The binder covered a stretch of strands and loops on its target, a bacterial protein containing a CO dehydrogenase flavoprotein C-terminal domain. This surface offered exposed backbone for strand pairing and nonpolar patches bordered by charged residues.

Target sequence: MKPGDIVTAIIFPLPPENYAARYLKLGRNAIGDLAIVGVTALGYPDSSTPSGYAFRLALASVAPTPFVPAPAQTLLADTPISEAVIAEAAEAAMNACTPIDDVRGSARYRKLMVRNLTRQAITAVWEKIRQ

Starting minibinder, 94 residues: SMKEELKEIIDFASEFGIKVEVDSEDSDDSESFKKILKSLESIQKYLVIEEEKVEEEADDDDDENDEFALLMLNIFVMLIIVHKLQKVFKKYIH

The two are predicted to dock like this:
Amino acid sequence: MKPGDIVTAIIFPLPPENYAARYLKLGRNAIGDLAIVGVTALGYPDSSTPSGYAFRLALASVAPTPFVPAPAQTLLADTPISEAVIAEAAEAAMNACTPIDDVRGSARYRKLMVRNLTRQAITAVWEKIRQ
Amino acid sequence: SMKEELKEIIDFASEFGIKVEVDSEDSDDSESFKKILKSLESIQKYLVIEEEKVEEEADDDDDENDEFALLMLNIFVMLIIVHKLQKVFKKYIH
């Protein structure tokens, strides 16, 4: 890559074979469609990982931009999947995010919701891909 | 360095199967970086609009749809990539 390079293209791949994905969000009650927390999870078989699977996660509305909780993804790749490991990955996602207080809720509340929604999303994906 | 920071973004994108191609034009002055930042802002605005449109057009049954969730993931990852690129170019302007 050369100095002064400029981005010219972004190319999307086909989805992984035998994948599953789940998007979950928590909205505000009476007013509408502003999300307090959003979580998307992608999972697929991957023979190159110790667990035999790979997960890709992205969190919305918990930072100024969407955020990838890399420690949670690493844990799910390196450790045989179980309810306990999924819970541990959700804790890692919560600990990796740095939300701020705003009208949608406190930073503490949003961190707790990250944990809950991430656990639910990973569980849903795992149940589909484990067959 | 800027080169190292751009490589980190390319490596990040590759984790999601996304290729970021970098033009080899050799310009590192502030005006070139300002043009790049304007382009990134336009892409960012487009992605935000697409995120809102996709969520508005989806009904509640689509939240279990694998294709919808994958689309949302790709949109979120793209927003991350654009933000990371903006930070790099803003850092090296001037």

All structures and outcomes here were model predictions, and experiments might show different effects. Below, a letter with a number, such as Y23, always means a target residue, while binder residues are given by position.

At the start, the binder's strand paired with the backbone between I6 and I11. Its third helix lay across Y23, T40, L42 and P66, and its first helix touched R56 and V68. Each round was compared with the baseline, the best design so far.

Round 1 changed A to T at position 69. Following this mutation, predicted binding was greatly reduced. The alanine had nestled against A21, R22 and Y23, with a backbone hydrogen bond to T40. Threonine yielded no reliable model of the complex, perhaps because its branched side chain did not fit. The baseline stood.

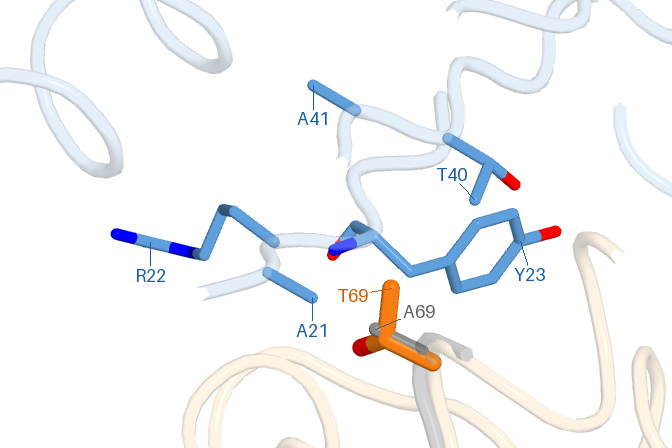
A to T at position 69 near A21, R22, Y23 and T40, with the old side chain gray, the new one orange and target residues blue. In every panel, a dashed line is a polar contact in that particular model; some don't hold up in repeat predictions, and the text doesn't count them.

Round 2 combined E to D at position 5, F to Y at 16, S to E at 24 and I to S at 36. This variant was predicted to be less able to bind and was dropped. Tyrosine kept the contacts with R56 and V68 and added a hydrogen bond to Q73, while serine traded packing on I6 for a bond to its backbone. Positions 5 and 24 made no lasting contact. New hydrogen bonds need not pay, since polar groups must shed water to form them.

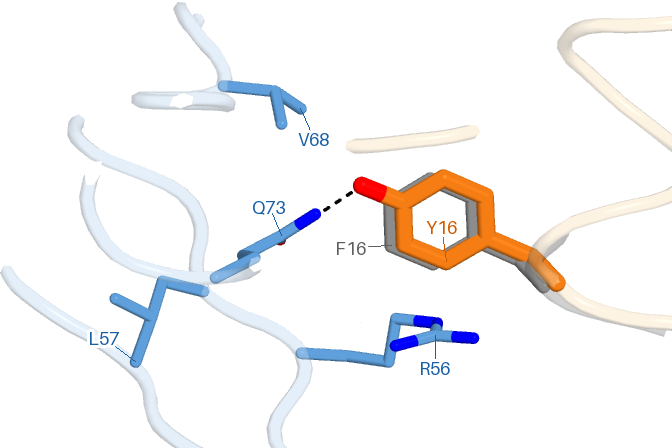
F to Y at position 16, with R56, V68 and Q73.

Round 3 introduced D to K at position 23, L to F at 70 and I to V at 80. Given these, the binder was predicted to bind better, and it became the baseline. Phenylalanine kept P15 and L42 and exchanged Y19 for P13 and L14, a nonpolar loop suited to an aromatic ring. Position 23 shifted its backbone pairing from I6 to V7, and valine kept P66 but lost F67. No mutation could be credited alone.

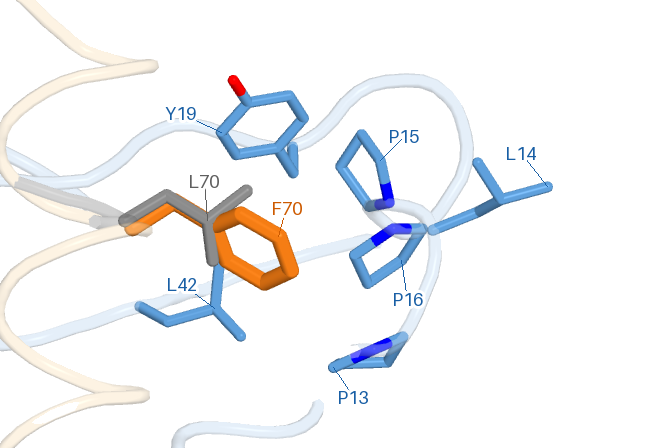
L to F at position 70, with P13, L14, P15 and L42.

Round 4 tried E to S at position 25, I to S at 36 and D to P at 66. These left an about equally good binder in the model and were not kept. Proline retained Y19 but lost A20, a hydrogen bond to A21 and a salt bridge with K128. A new bond from position 25 to the G4 backbone and a salt bridge from position 63 to R22 may have compensated.

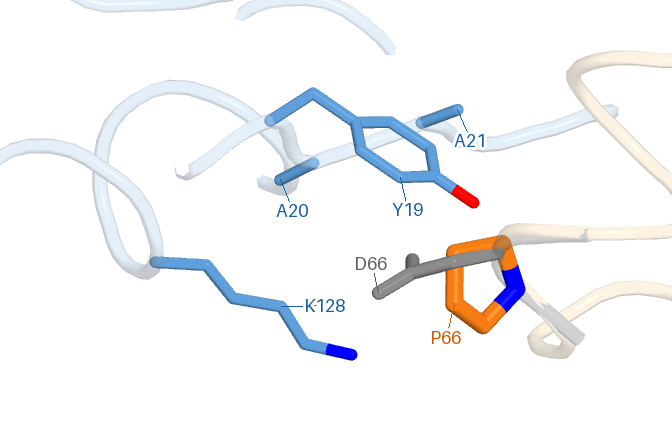
D to P at position 66, with Y19, A20, A21 and K128.

Round 5 made K to E at position 19, F to L at 33, F to L at 76 and L to F at 79. Computed binding after these mutations was reduced, so the baseline stayed. Leucine at 76 kept A58, A60 and P66 but no longer reached Y23 or T40, a possible cause. The other mutated positions kept their contacts.

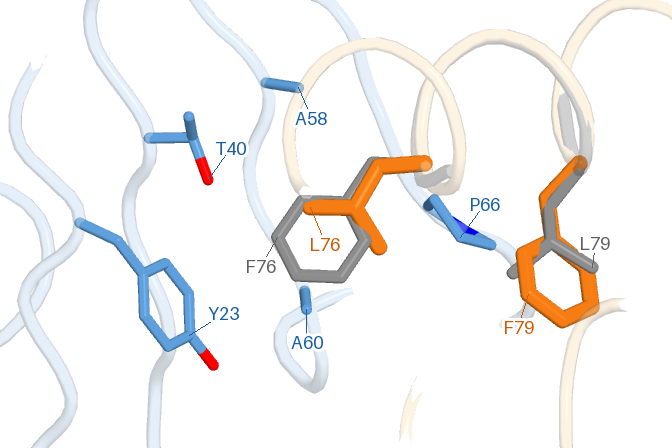
F to L at position 76 and L to F at 79, with Y23, T40 and P66.

Round 6 brought E to S at position 25, I to S at 36, A to L at 58 and F to Q at 76. The set appeared to improve predicted binding and was carried forward. Glutamine gave up Y23 and A60, but its amide hydrogen-bonded to T40, which the leucine of round 5 could not do. Meanwhile, leucine at 58 took up packing on Y23, and position 59 gained a salt bridge with K25. The serines made only faint contacts, so positions 58 and 76 were the likelier contributors.

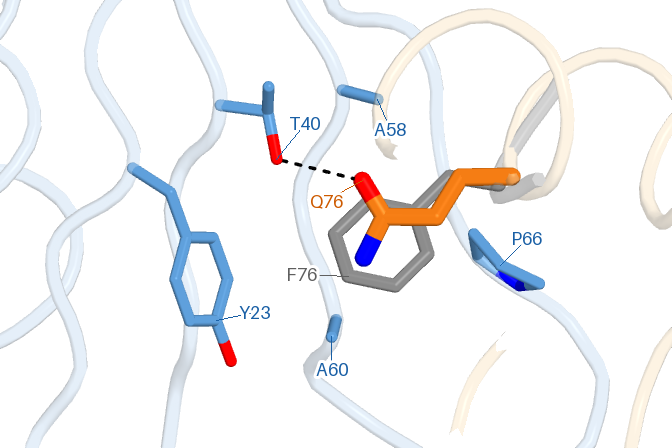
F to Q at position 76, with Y23, T40, A58 and P66.

Round 7 changed M to I at position 2, S to R at 24, S to N at 30 and F to Y at 33. Following these mutations, modelled binding was enhanced, giving a new baseline. Positions 24 and 33 had only grazed D5; now arginine rested on P3 and tyrosine on G4 and D5. Isoleucine brushed D5, and asparagine made no steady contact. With position 25 also bonding to the G4 backbone, a fuller hold on the target's N-terminal loop was a plausible explanation.

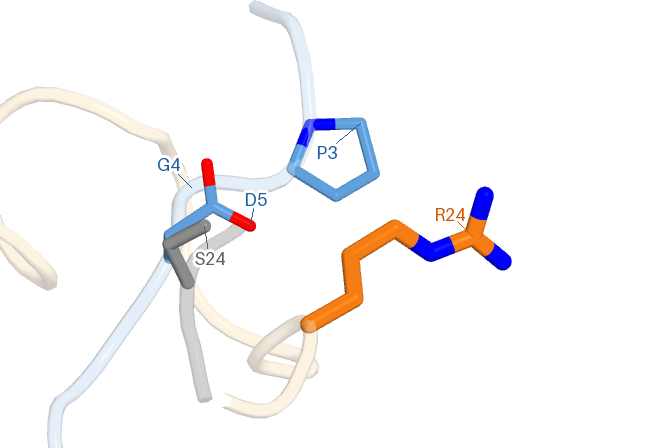
S to R at position 24 with P3, G4 and D5, the old binder superimposed on the new pose.

Round 8 changed D to A at position 29. The variant was predicted to be about as able to bind as the baseline and was set aside. Packing and backbone pairing with K2 faded to a light touch, suggesting that this contact mattered little.

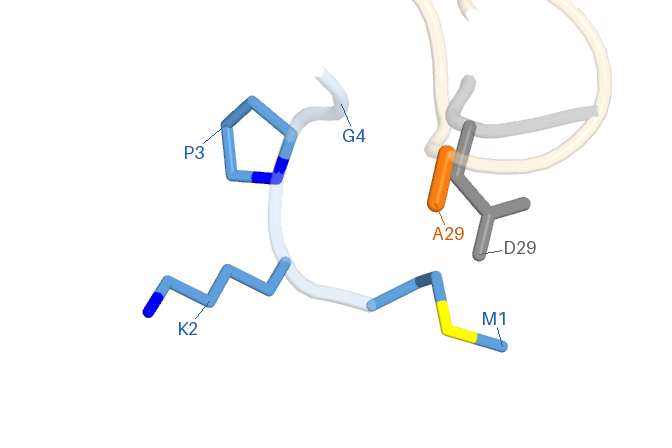
D to A at position 29, with M1, K2, P3 and G4.

Round 9 changed F to N at position 16. With this mutation the binder was predicted to bind worse, and it was discarded. The ring had lain against V68 and R56, whereas the small, polar asparagine only skimmed them and Q73. The lost nonpolar coverage probably explained the decline.

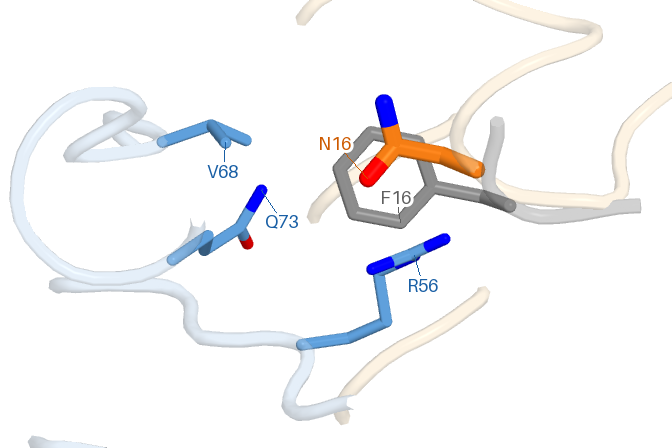
F to N at position 16, with R56, V68 and Q73.

Round 10 combined S to R at position 36, A to K at 69 and F to L at 70. These left a much weaker predicted binder and were rejected. Leucine lost L14, P16 and Y19, and arginine replaced a hydrogen bond to the V7 backbone with one to G4. Lysine still touched A21 and R22 but, as threonine may have done, could have crowded a tight spot.

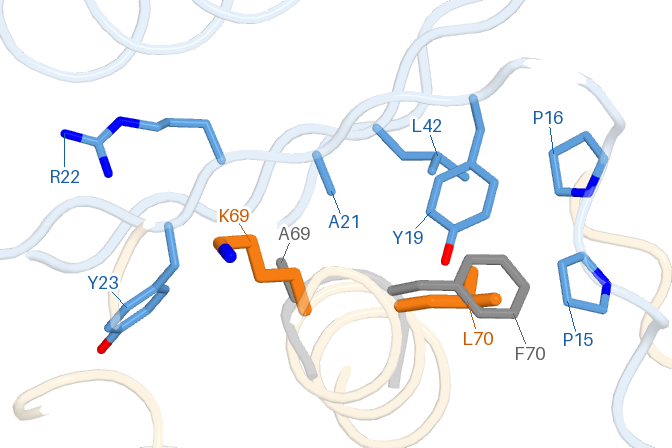
F to L at position 70 and A to K at 69, with P15, Y19, A21 and R22.

Round 11 tried F to L at position 12, K to I at 23 and S to L at 36. Predicted binding afterward was sharply reduced, and the baseline held. Position 12 lost V68, while position 23 lost its pairing with I6 and its packing on T8. Leucine at 36 touched I6, but without serine's hydroxyl the bond to V7 was gone. Any of these losses could have contributed.

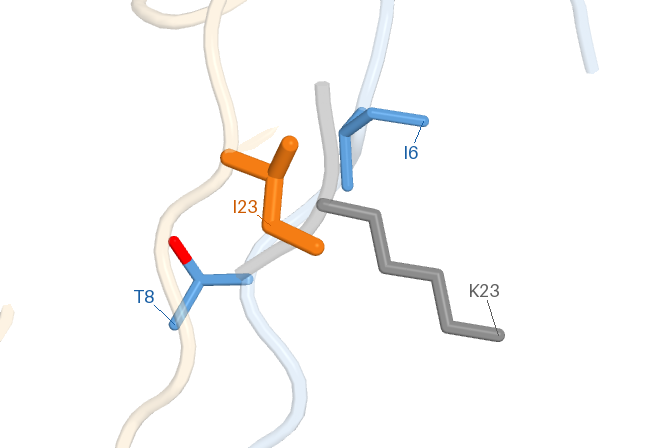
K to I at position 23, with I6 and T8.

Round 12 made F to Y at position 16, E to T at 67, F to W at 70 and L to A at 73. The set appeared to impair modelled binding severely and was dropped. Leucine at 73 had spanned T40, L42, R56, L57 and A58; alanine reached only T40, probably leaving a cavity. Tryptophan added F12 and P13 but lost P16, tyrosine exchanged V68 for a bond to Q73, and position 67 remained marginal.

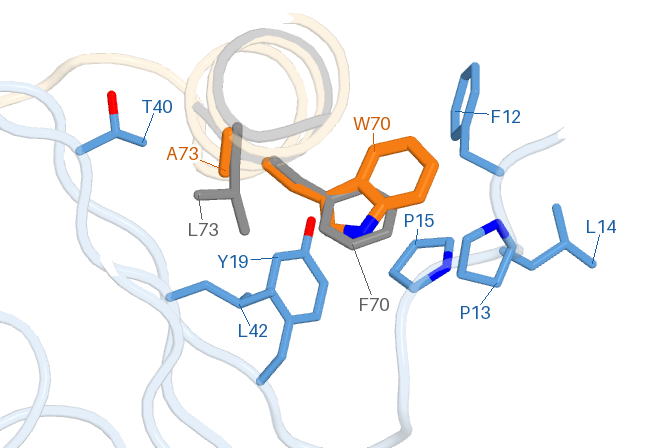
F to W at position 70 and L to A at 73, with F12, P15, T40 and L42.

Round 13 changed L to F at position 73. Following this mutation, computed binding was reduced, so leucine stayed. Both residues touched the same partners, so the contacts did not explain the result. Together with round 12, it suggested a pocket shaped for a medium-sized aliphatic side chain.

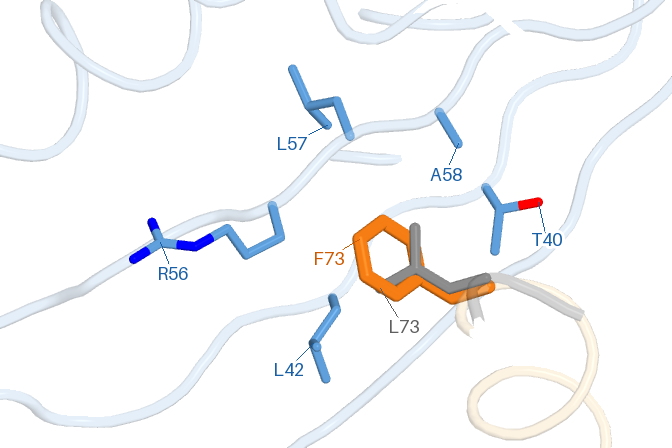
L to F at position 73, with T40, L42, R56, L57 and A58.

Round 14 introduced E to D at position 15, F to S at 16, E to R at 67 and M to L at 78. The variant was predicted to be less able to bind and was not kept. Serine lost V68 and scarcely reached R56, echoing round 9. The other mutated positions kept their contacts, making position 16 the main suspect.

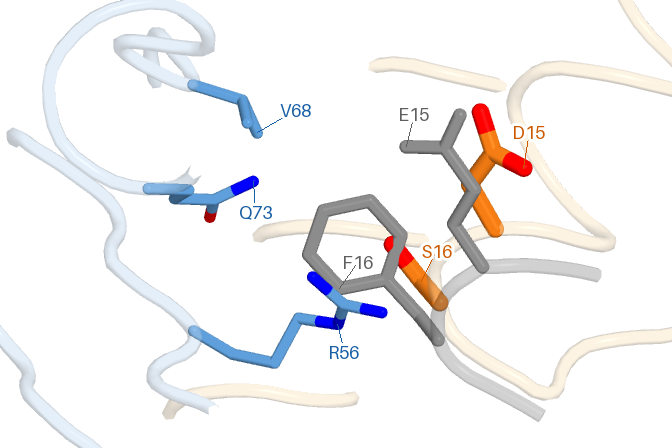
F to S at position 16 and E to D at 15, with R56, V68 and Q73.

Round 15 changed S to E at position 27. Given this, the binder was expected to bind about the same, and the baseline remained. Both residues merely brushed the loop around P3 and G4, so the added charge probably stayed in solvent.

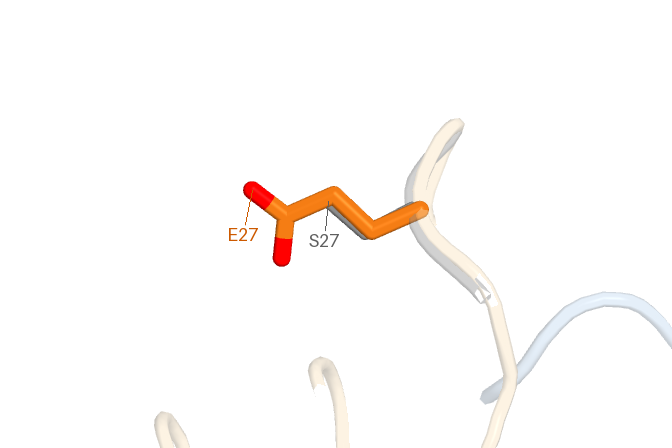
S to E at position 27, with no target residue near enough to be drawn.

Round 16 combined E to P at position 21, Y to H at 33, L to F at 73 and F to H at 89. These left a weaker predicted binder and were discarded. Proline, which has no backbone NH, lost the pairing with A9. Histidine at 33 lost G4 and D5, and histidine at 89 loosened the contact with V7. Since phenylalanine at 73 had been unfavorable alone, the cost of the others was unclear.

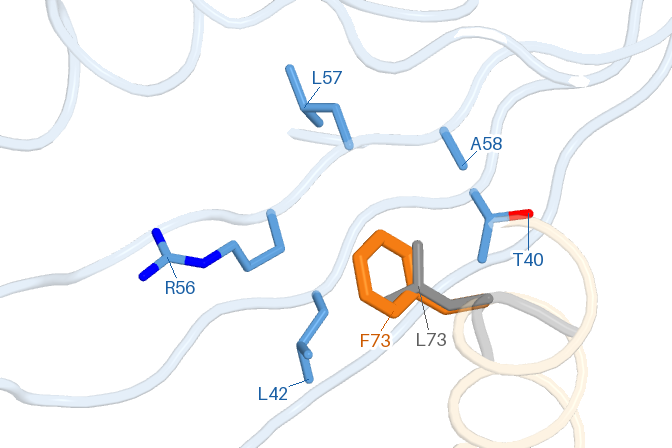
L to F at position 73 in the combined variant, with T40, L42 and R56.

Round 17 changed M to A at position 78. Predicted binding after this mutation was improved, and the variant became the baseline. Alanine kept F12 but gave up I10. Elsewhere, the first helix gained M1 and P3, while some contacts with D5, P3 and I11 disappeared. Removing bulk may have let the binder settle differently, though the contacts gave no clear answer.

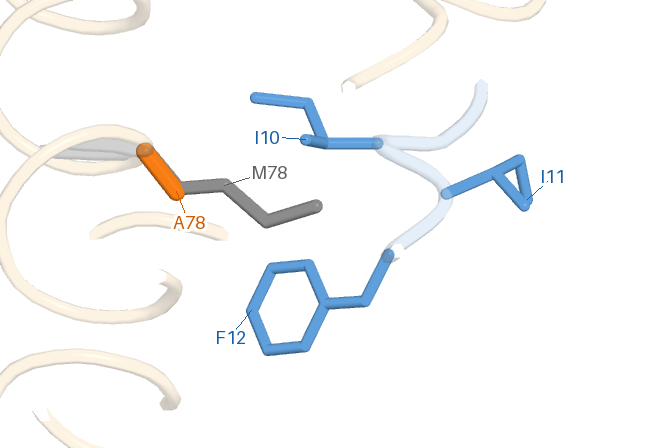
M to A at position 78, with I10, I11 and F12.

That design was the best overall. It carried the mutations of rounds 3, 6, 7 and 17, had a confidently modelled interface, and was predicted to bind far better than the start.

Final sequence: SIKEELKEIIDFASEFGIKVEVKRSDSDDNESYKKSLKSLESIQKYLVIEEEKVEEELDDDDDENDEFAFLMLNIQVALVIVHKLQKVFKKYIH

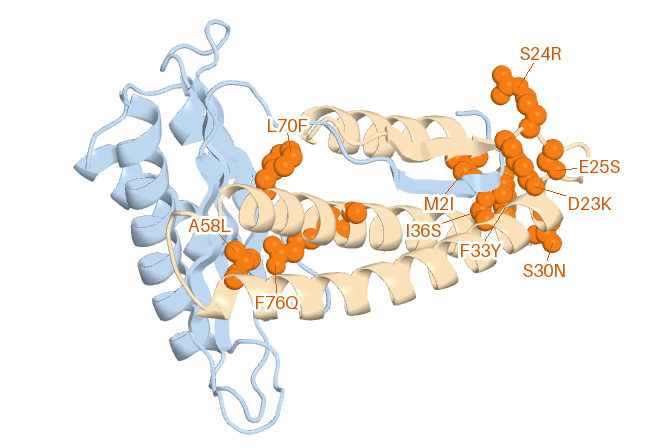
The final complex, with the target pale blue, the binder pale orange and side chains that differ from the start as orange spheres.

For this target, the predictions favored a strand at positions 19 to 23 pairing with the backbone from I6 to I11, beside a third helix with closely fitted side chains. That helix did best with alanine at 69 against A21 and R22, leucine at 73 between T40, L42 and A58, and alanine at 78 beside F12. Phenylalanine at 16 was preferred over R56 and V68. Supported only in combinations were phenylalanine at 70 on the P15 loop, glutamine at 76 bonding to T40, leucine at 58 on Y23, serine at 36 bonding to V7, and arginine at 24 with tyrosine at 33 near the N-terminal loop.

The predictions argued against enlarging position 69, placing small polar residues at 16, or resizing 73, and more tentatively against disturbing the strand pairing. Peripheral positions 27 and 29 tolerated the mutations tried but offered no predicted gain.